Designing an antibody against PqqD

How can a binder grip a surface where charged side chains, many of them acidic, lie beside oily ones? It must cover the oily groups without stranding a charge away from water. That is the problem at this site on coenzyme PQQ synthesis protein D (PqqD) from Cyanophyceae. All structures and binding outcomes here are computed predictions, with no assay behind them.

Target sequence: MKEVSIPHHIYTSFFEESAVLLDAKKNIYYALNDSAADFWKLLVKSDSVEETLKEISDLYECSSTVVLKDMEALVDRLLKAGLLEIKRSNL

Starting antibody Fv: VH: EVQLVQSGAEVKKPGSSVKVSCKASGGTLRNLGISWVRQAPGQGLEWMGGIIPVFGYTNYAQKFQGRVTITADESTSTAYMELSSLRSEDTAVYYCARLYYVSRAVSITSWGQGTLVTVSS VL: NFMLTQPHSVSESPGKTVTISCTRSSGSIGDGYVYWYQQRPGSAPTTVIYRNNNRPSGVPDRFSGSIDSSSNSASLTISGLKTEDEADYYCQSLDRDLDVWVFGGGTKLTVL

Computed backbone of the complex, before any changes:
């Protein structure tokens, strides 16, 4: 899975079991719940999809195959919504 | 603290099925894994299978594959384990349990009180 | 998949320290978290150690858990042993390849 970053115009507020994202360009709010909120929180901290998926697998104590399947669909939706962007290669 | 409260004891005939419930009180099942573990008289703990509702994921021990079905109803915070084609060696106490889930630093894993299932003719 | 081996029984006097071992047969003990459960006769198990070395709220700090990579094992240590600690103790870990729980055979602790 390609690495991604959070665009600078996306602002995040965390709650107990959710995250609220503001797209300041579009003036649209998005809500993430459950495992999607866990993913976003861990991505903000690690800045790495690969590390985030490992942490999700550890958090839920299930195989990375189960986590990867669910999280690939999430990442695709976030990319299409403009809430994530593909990192540019600097190597 | 989340408590797991199980349904009452059952007496079953060989060849029938049993469905044991496990209700989470004081919390929700949404971000929790629930496992089912049984203990025959005088024996150790034996894992049967588990469910992680947020991923729609279930897994079963090979020994029970084809005889056990584990489900969850998030609206009632209740998990279920159904064991079919009962035999006398299925006589056991059946426990639900959840592991510690620490993403929020307050999730505590606990065991249900157990449900005795007796299979006799 | 792997097995977890525990001594069948251990005994020790009140006030002393006991250690219960849990040895993994294949793969690394560090590949999955280890849990310890206490079960008194006629009662449901209760968790005394989660994720290798953490205590749930209400579990006395005389209970501790550890991992030893060199012996491929986990240990439950109970210091200041009390008669109320007399119970069966089970270790448990996850087989990360199969997504299954593996239990040790259990250890009967007698406090004499």
């Amino acid at each position: 899975m390609k690495e991604v970053s959070i665009p600078h115009h996306i602002y995040t507020s965390f709650f107990e079991e959710s995250a609220v994202l503001l797209d300041a360009k579009k003036n649209i709010y998005y809500a993430l719940n459950d495992s999607a909120a866990d993913f976003w929180k861990l991505l903000v901290k690690s800045d790495s999809v690969e590390e985030t998926l490992k942490e999700i697998s550890d958090l839920y104590e299930c195989s990375s195959t189960v986590v990867l399947k669910d999280m690939e669909a999430l990442v695709d939706r976030l990319l299409k919504a403009g809430l994530l962007e593909i990192k540019r290669s600097n190597l | 603290e989340v408590q797991l409260v199980q349904s009452g004891a059952e007496v079953k005939k060989p060849g029938s099925s049993v469905k044991v419930s496990c209700k989470a009180s004081g919390g929700t099942l949404r971000n929790l894994g629930i496992s089912w573990v049984r203990q025959a008289p005088g024996q150790g703990l034996e894992w049967m299978g588990g469910i992680i509702p947020v991923f729609g994921y279930t897994n079963y021990a090979q020994k029970f594959q084809g005889r056990v079905t584990i489900t969850a109803d998030e609206s009632t915070s209740t998990a279920y384990m159904e064991l079919s084609s009962l035999r006398s060696e299925d006589t056991a106490v059946y426990y639900c349990a959840r592991l510690y889930y620490v993403s929020r630093a307050v999730s505590i894993t606990s065991w249900g009180q157990g449900t005795l299932v007796t299979v006799s003719s | 998949n792997f097995m977890l081996t525990q001594p069948h029984s251990v005994s020790e006097s009140p006030g002393k320290t006991v250690t219960i071992s849990c040895t993994r047969s294949s793969g690394s003990i560090g590949d999955g978290y280890v849990y310890w459960y206490q079960q008194r006769p006629g009662s449901a198990p209760t968790t005394v150690i989660y994720r290798n070395n953490n205590r749930p709220s209400g579990v006395p700090d005389r209970f501790s858990g550890s991992i030893d990579s060199s012996s491929n094992s986990a240990s439950l240590t109970i210091s200041g042993l009390k008669t109320e600690d007399e119970a069966d103790y089970y270790c448990q870990s996850l087989d990360r390849d199969l997504d299954v729980w593996v239990f040790g055979g259990g250890t009967k602790l007698t406090v004499l």

Binder residues are marked HC (heavy chain) or LC (light chain), and unmarked residues are the target's. Numbering runs sequentially along each chain. Each variant is made from, and compared with, the template: the best design so far.

1. Problem: LC Tyr33 hydrogen-bonds to Asp58 and rests against it and Glu61. With aspartate in its place, which way does binding move? Solution: Sharply downward, by prediction. No reliable bound arrangement emerges, probably because the swap removes a ring and puts negative charge near two acids.

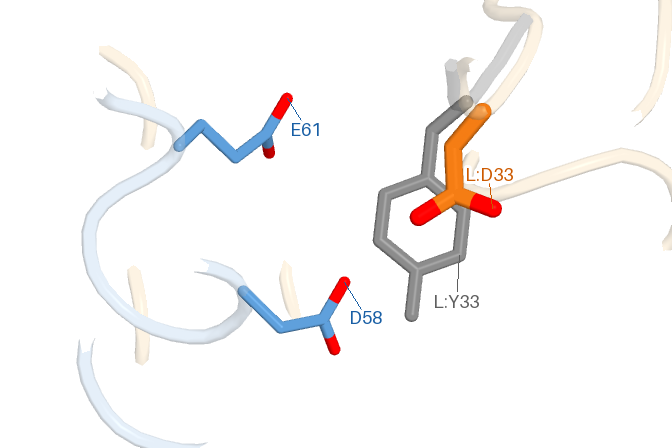
Aspartate (orange) in place of LC Tyr33 (gray), overlaid on the template's pose, with target Asp58 and Glu61 (blue). These views use one predicted model apiece and draw its polar contacts as dashes; the description keeps to bonds found in a majority of the models.

2. Problem: LC Arg96 hydrogen-bonds to Ser57. With leucine in its place, does the binder hold on as well? Solution: No, it is predicted to hold far less well. Its placement becomes uncertain, plausibly because leucine offers neither a hydrogen bond nor positive charge.

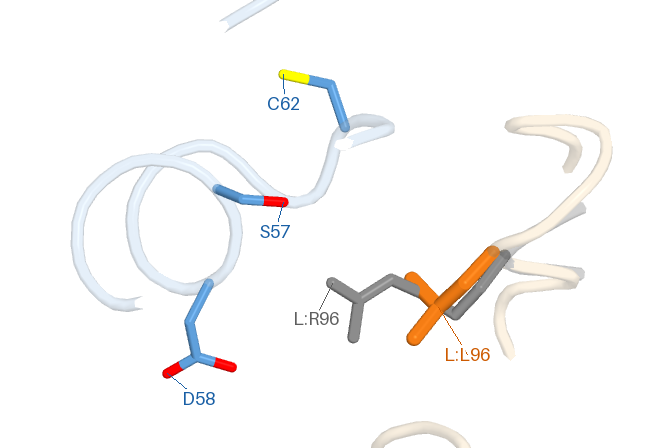
Leucine in place of LC Arg96, overlaid on the template's pose, with Ser57, Asp58 and Cys62.

3. Problem: HC Tyr57 lies against Val66. What is expected of leucine in its place? Solution: Likely impaired binding, with no dependable docking. Leucine is also hydrophobic, so the ring's reach or flat face may be what matters.

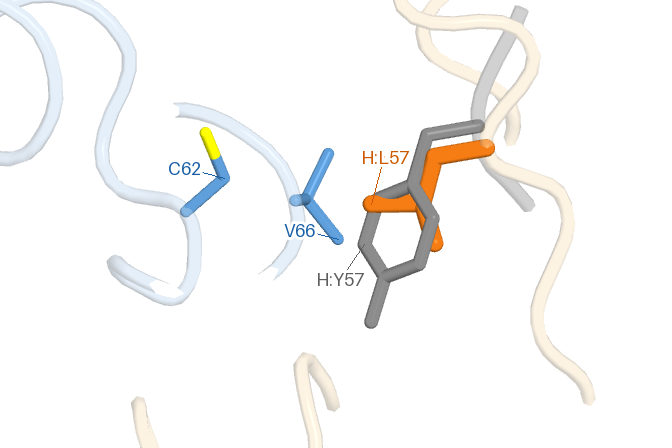
Leucine in place of HC Tyr57, with Cys62 and Val66.

4. Problem: LC Asp99 touches Ser63 and hydrogen-bonds to its backbone and side chain. Would glutamate in its place make a stronger or weaker candidate? Solution: Much weaker, the prediction suggests. The binding geometry is unresolved. Since the charge is unchanged, the extra carbon may push the carboxylate past its partner.

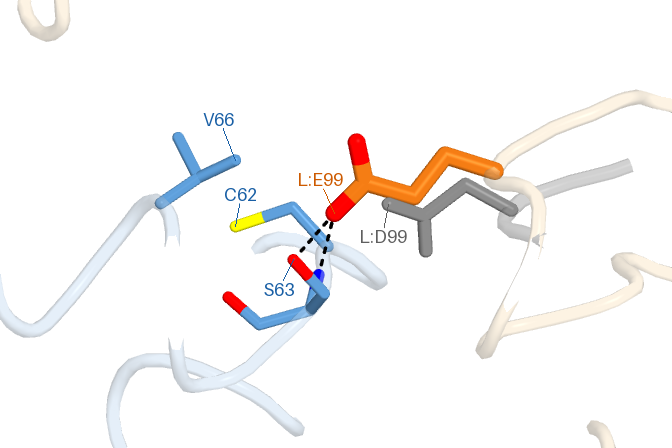
Glutamate in place of LC Asp99, with Cys62, Ser63 and Val66.

5. Problem: LC Leu94 contacts Glu61. Does tyrosine in its place weaken the binder? Solution: No, predicted binding strengthens, and this variant becomes the template. Tyrosine still meets Glu61. Elsewhere, HC Arg30 gains a salt bridge to Asp38 and a hydrogen bond to the Asp34 backbone, and HC Leu32 reaches Leu59. HC Tyr101 leaves Tyr60, and LC Arg51 releases the Leu59 backbone. The larger ring may help by reseating the whole interface.

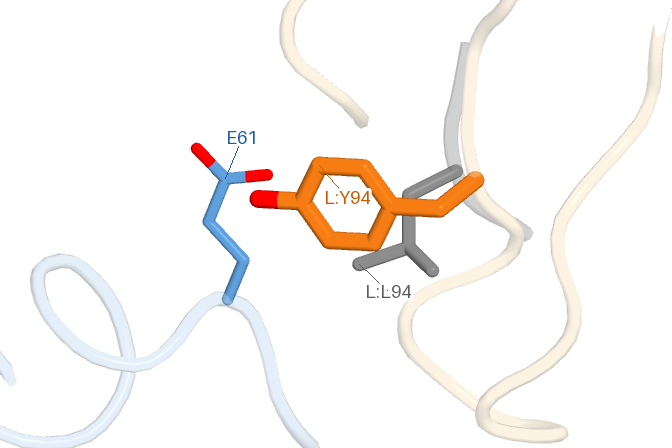
Tyrosine in place of LC Leu94, with Glu61.

6. Problem: HC Leu32 now nestles against Leu59 and Tyr60. Would isoleucine in its place be a step backward? Solution: Yes, modelled binding worsens greatly, leaving no trustworthy pose. The two residues are isomers, which suggests that this spot is sensitive to shape.

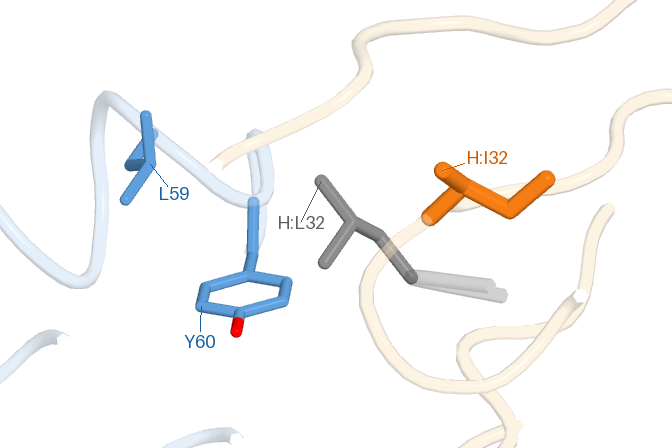
Isoleucine in place of HC Leu32, with Leu59 and Tyr60.

7. Problem: In the current template, LC Arg96 forms a salt bridge with Asp58. Which way does leucine in its place move binding here? Solution: Steeply downward in the prediction, again without a settled pose. Arginine's partner differs between templates, but both results suggest that this position needs a polar, perhaps positive, side chain.

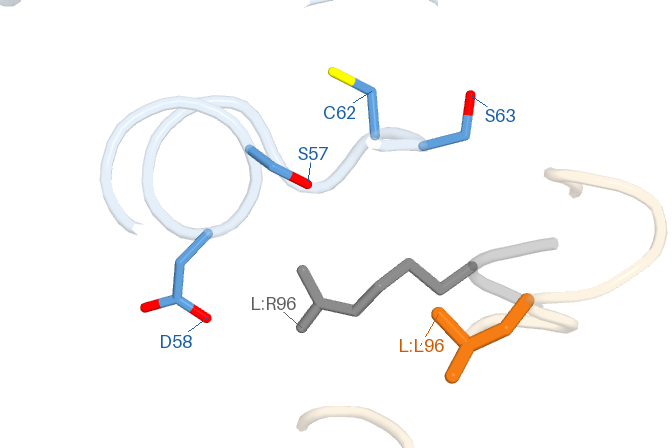
Leucine in place of LC Arg96, overlaid on the template's pose, with Ser57, Asp58, Cys62 and Ser63.

8. Problem: HC Arg30 touches Asp34, hydrogen-bonds to its backbone and to Tyr60, and pairs with Asp38. With tryptophan in its place, is the hold as good? Solution: No, the computed hold is weaker. Tryptophan finds no lasting partner, and HC Phe55 loses Val67. The ring apparently cannot replace arginine's charge and hydrogen bonds.

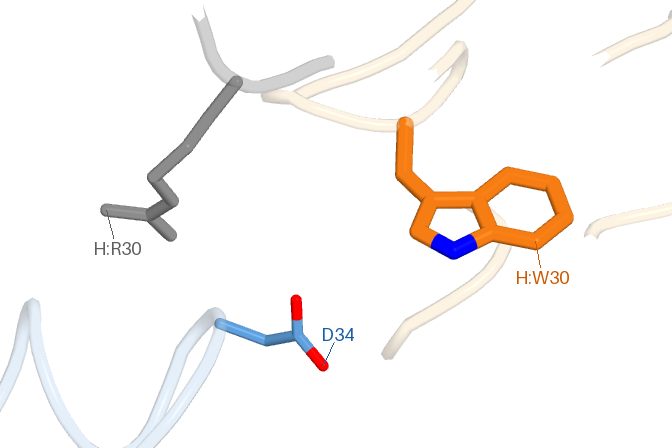
Tryptophan in place of HC Arg30, with Asp34 and the old binder overlaid on the new pose.

9. Problem: HC Ile52 presses against Tyr60 and Cys62. What is expected of asparagine in its place? Solution: Likely severely impaired binding. No convincing complex forms in the model, perhaps because an amide is costly to bury against these largely nonpolar neighbours.

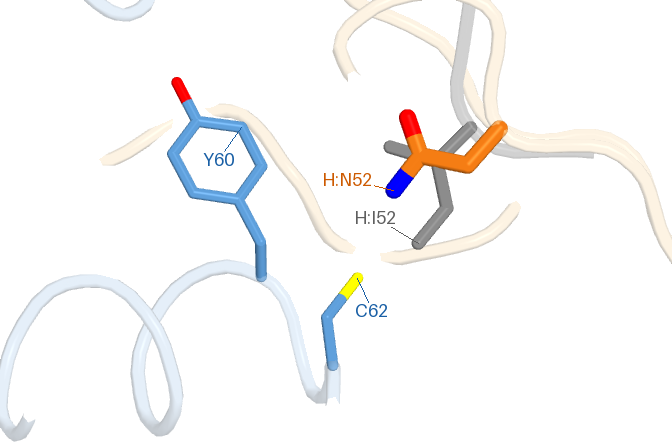
Asparagine in place of HC Ile52, with Tyr60 and Cys62.

10. Problem: HC Val54 touches Asp34 and Tyr60. Would asparagine in its place make a stronger or weaker candidate? Solution: Weaker, as modelled. Asparagine keeps both contacts and adds a hydrogen bond to Tyr60, but that may not repay the cost of shedding water. Among other shifts, HC Leu99 loses Tyr60 and HC Arg104 approaches the like-charged Lys41.

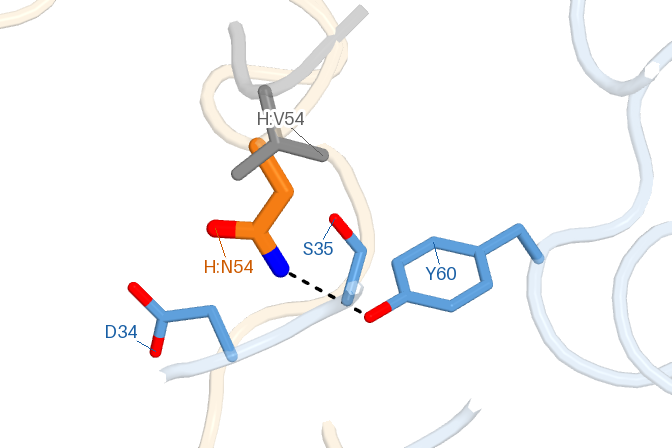
Asparagine in place of HC Val54, with Asp34, Ser35 and Tyr60.

11. Problem: HC Leu29 grazes Glu17. Does tyrosine in its place weaken the binder? Solution: No, predicted binding is about the same, and the template stays. Tyrosine also just brushes Glu17. Although some contacts shift elsewhere, this position seems too peripheral to matter much.

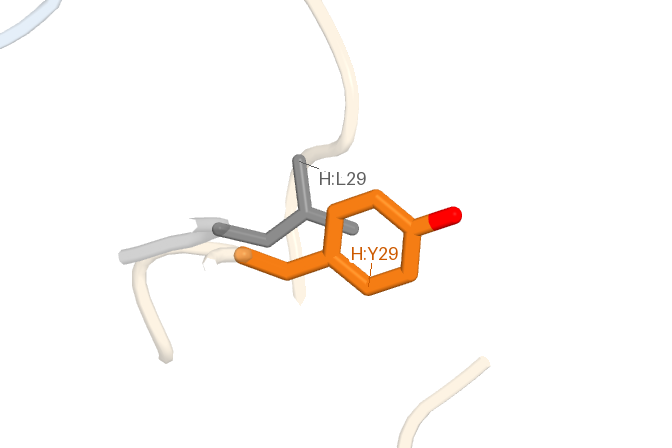
Tyrosine in place of HC Leu29, with no target residue near enough to draw.

12. Problem: HC Tyr101 leans on Leu59. Would lysine in its place be a step backward? Solution: No, it is a predicted step forward, and this variant becomes the template. Lysine keeps the Leu59 contact and adds a salt bridge to Asp38, while HC Arg104 gains Leu42 and HC Val54 leaves Asp34. Lysine's hydrocarbon stem probably suits the leucine while its charged tip satisfies the acid.

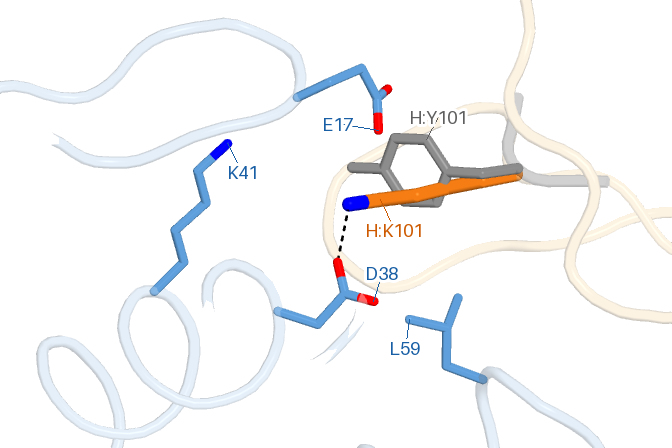
Lysine in place of HC Tyr101, with Glu17, Asp38, Lys41 and Leu59.

13. Problem: HC Leu32 still contacts Leu59 and Tyr60. With tryptophan in its place, which way does binding move? Solution: Far downward, by computation. Tryptophan only skims Leu59. HC Asn31 gains Asp34, but HC Arg30 loses its salt bridges to Glu17 and Asp38 and its hydrogen bond to Tyr60. As with isoleucine, a poor shape match seems likely.

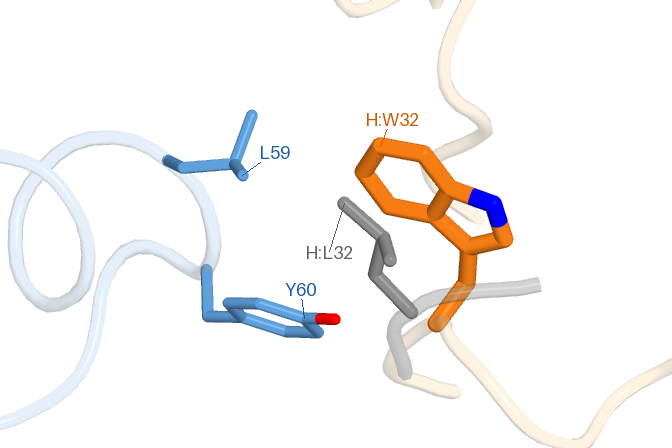
Tryptophan in place of HC Leu32, with Leu59 and Tyr60.

14. Problem: HC Gly33 has no persistent target contact. With histidine in its place, does the binder hold on as well? Solution: No, it is expected to hold less well. Histidine scarcely reaches Tyr60 and Glu61, while HC Ile52 and HC Leu99 lose Tyr60 and HC Arg104 loses Leu42. The added bulk may crowd its neighbours.

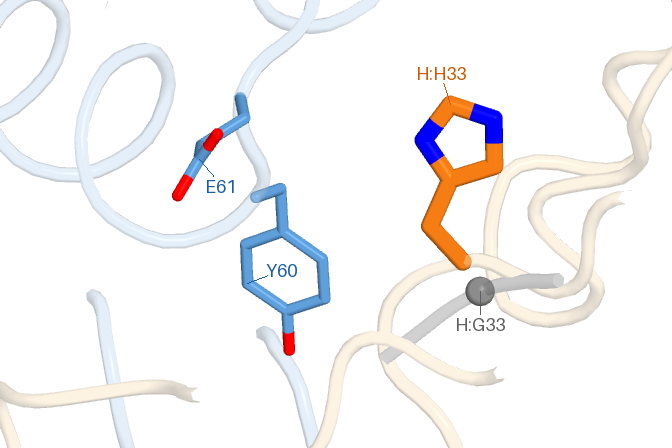
Histidine in place of HC Gly33, with Tyr60 and Glu61.

15. Problem: HC Val54 now sits against Ser35 and Tyr60. What is expected of tyrosine in its place? Solution: Likely much poorer binding. The ring touches Asp34 and Ser35 but misses Tyr60, and HC Arg104 loses Leu42. Taken with the asparagine swap, this suggests a spot suited to something both small and nonpolar.

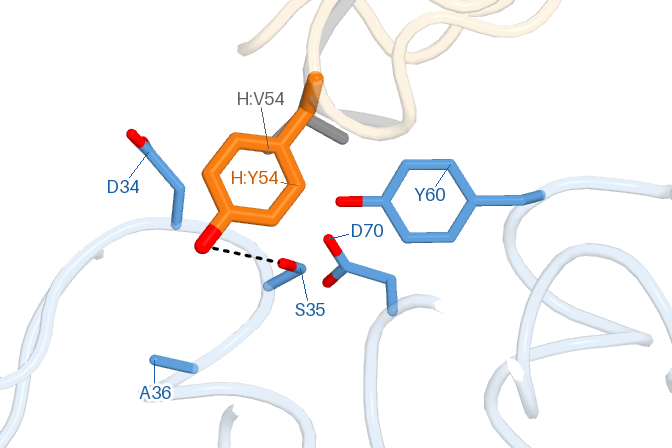
Tyrosine in place of HC Val54, with Asp34, Ser35, Ala36, Tyr60 and Asp70.

The best design is variant 12, carrying tyrosine in place of LC Leu94 and lysine in place of HC Tyr101. It is predicted to bind far better than the starting design, with moderate confidence in the modelled interface.

Final sequence: VH: EVQLVQSGAEVKKPGSSVKVSCKASGGTLRNLGISWVRQAPGQGLEWMGGIIPVFGYTNYAQKFQGRVTITADESTSTAYMELSSLRSEDTAVYYCARLYKVSRAVSITSWGQGTLVTVSS VL: NFMLTQPHSVSESPGKTVTISCTRSSGSIGDGYVYWYQQRPGSAPTTVIYRNNNRPSGVPDRFSGSIDSSSNSASLTISGLKTEDEADYYCQSYDRDLDVWVFGGGTKLTVL

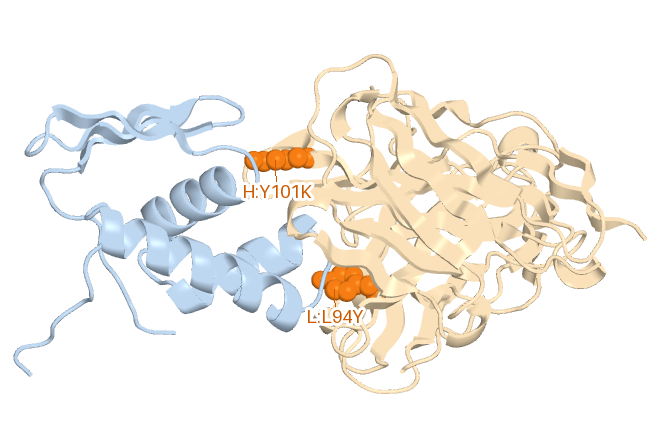
The final complex, with the target pale blue, the binder pale orange and the changed side chains as orange spheres.

The predictions favor a closely fitted hydrophobic core over Leu59, Tyr60, Cys62 and Val66. It is built from aliphatic HC Leu32, HC Ile52, HC Val54 and HC Leu99 and aromatic HC Phe55 and HC Tyr57, with HC Gly33 leaving room. Beside this core, they favor long positive side chains: HC Arg30 and HC Lys101 toward Asp38, and LC Arg96, although the final contacts do not explain its role. They also favor the rings of LC Tyr33 against Asp58 and LC Tyr94 against Glu61, and the short acid LC Asp99 at Ser63. They disfavor reshaping, enlarging or adding polarity to the core, replacing those arginines with hydrophobic residues, lengthening LC Asp99, and placing negative charge opposite Asp58 and Glu61.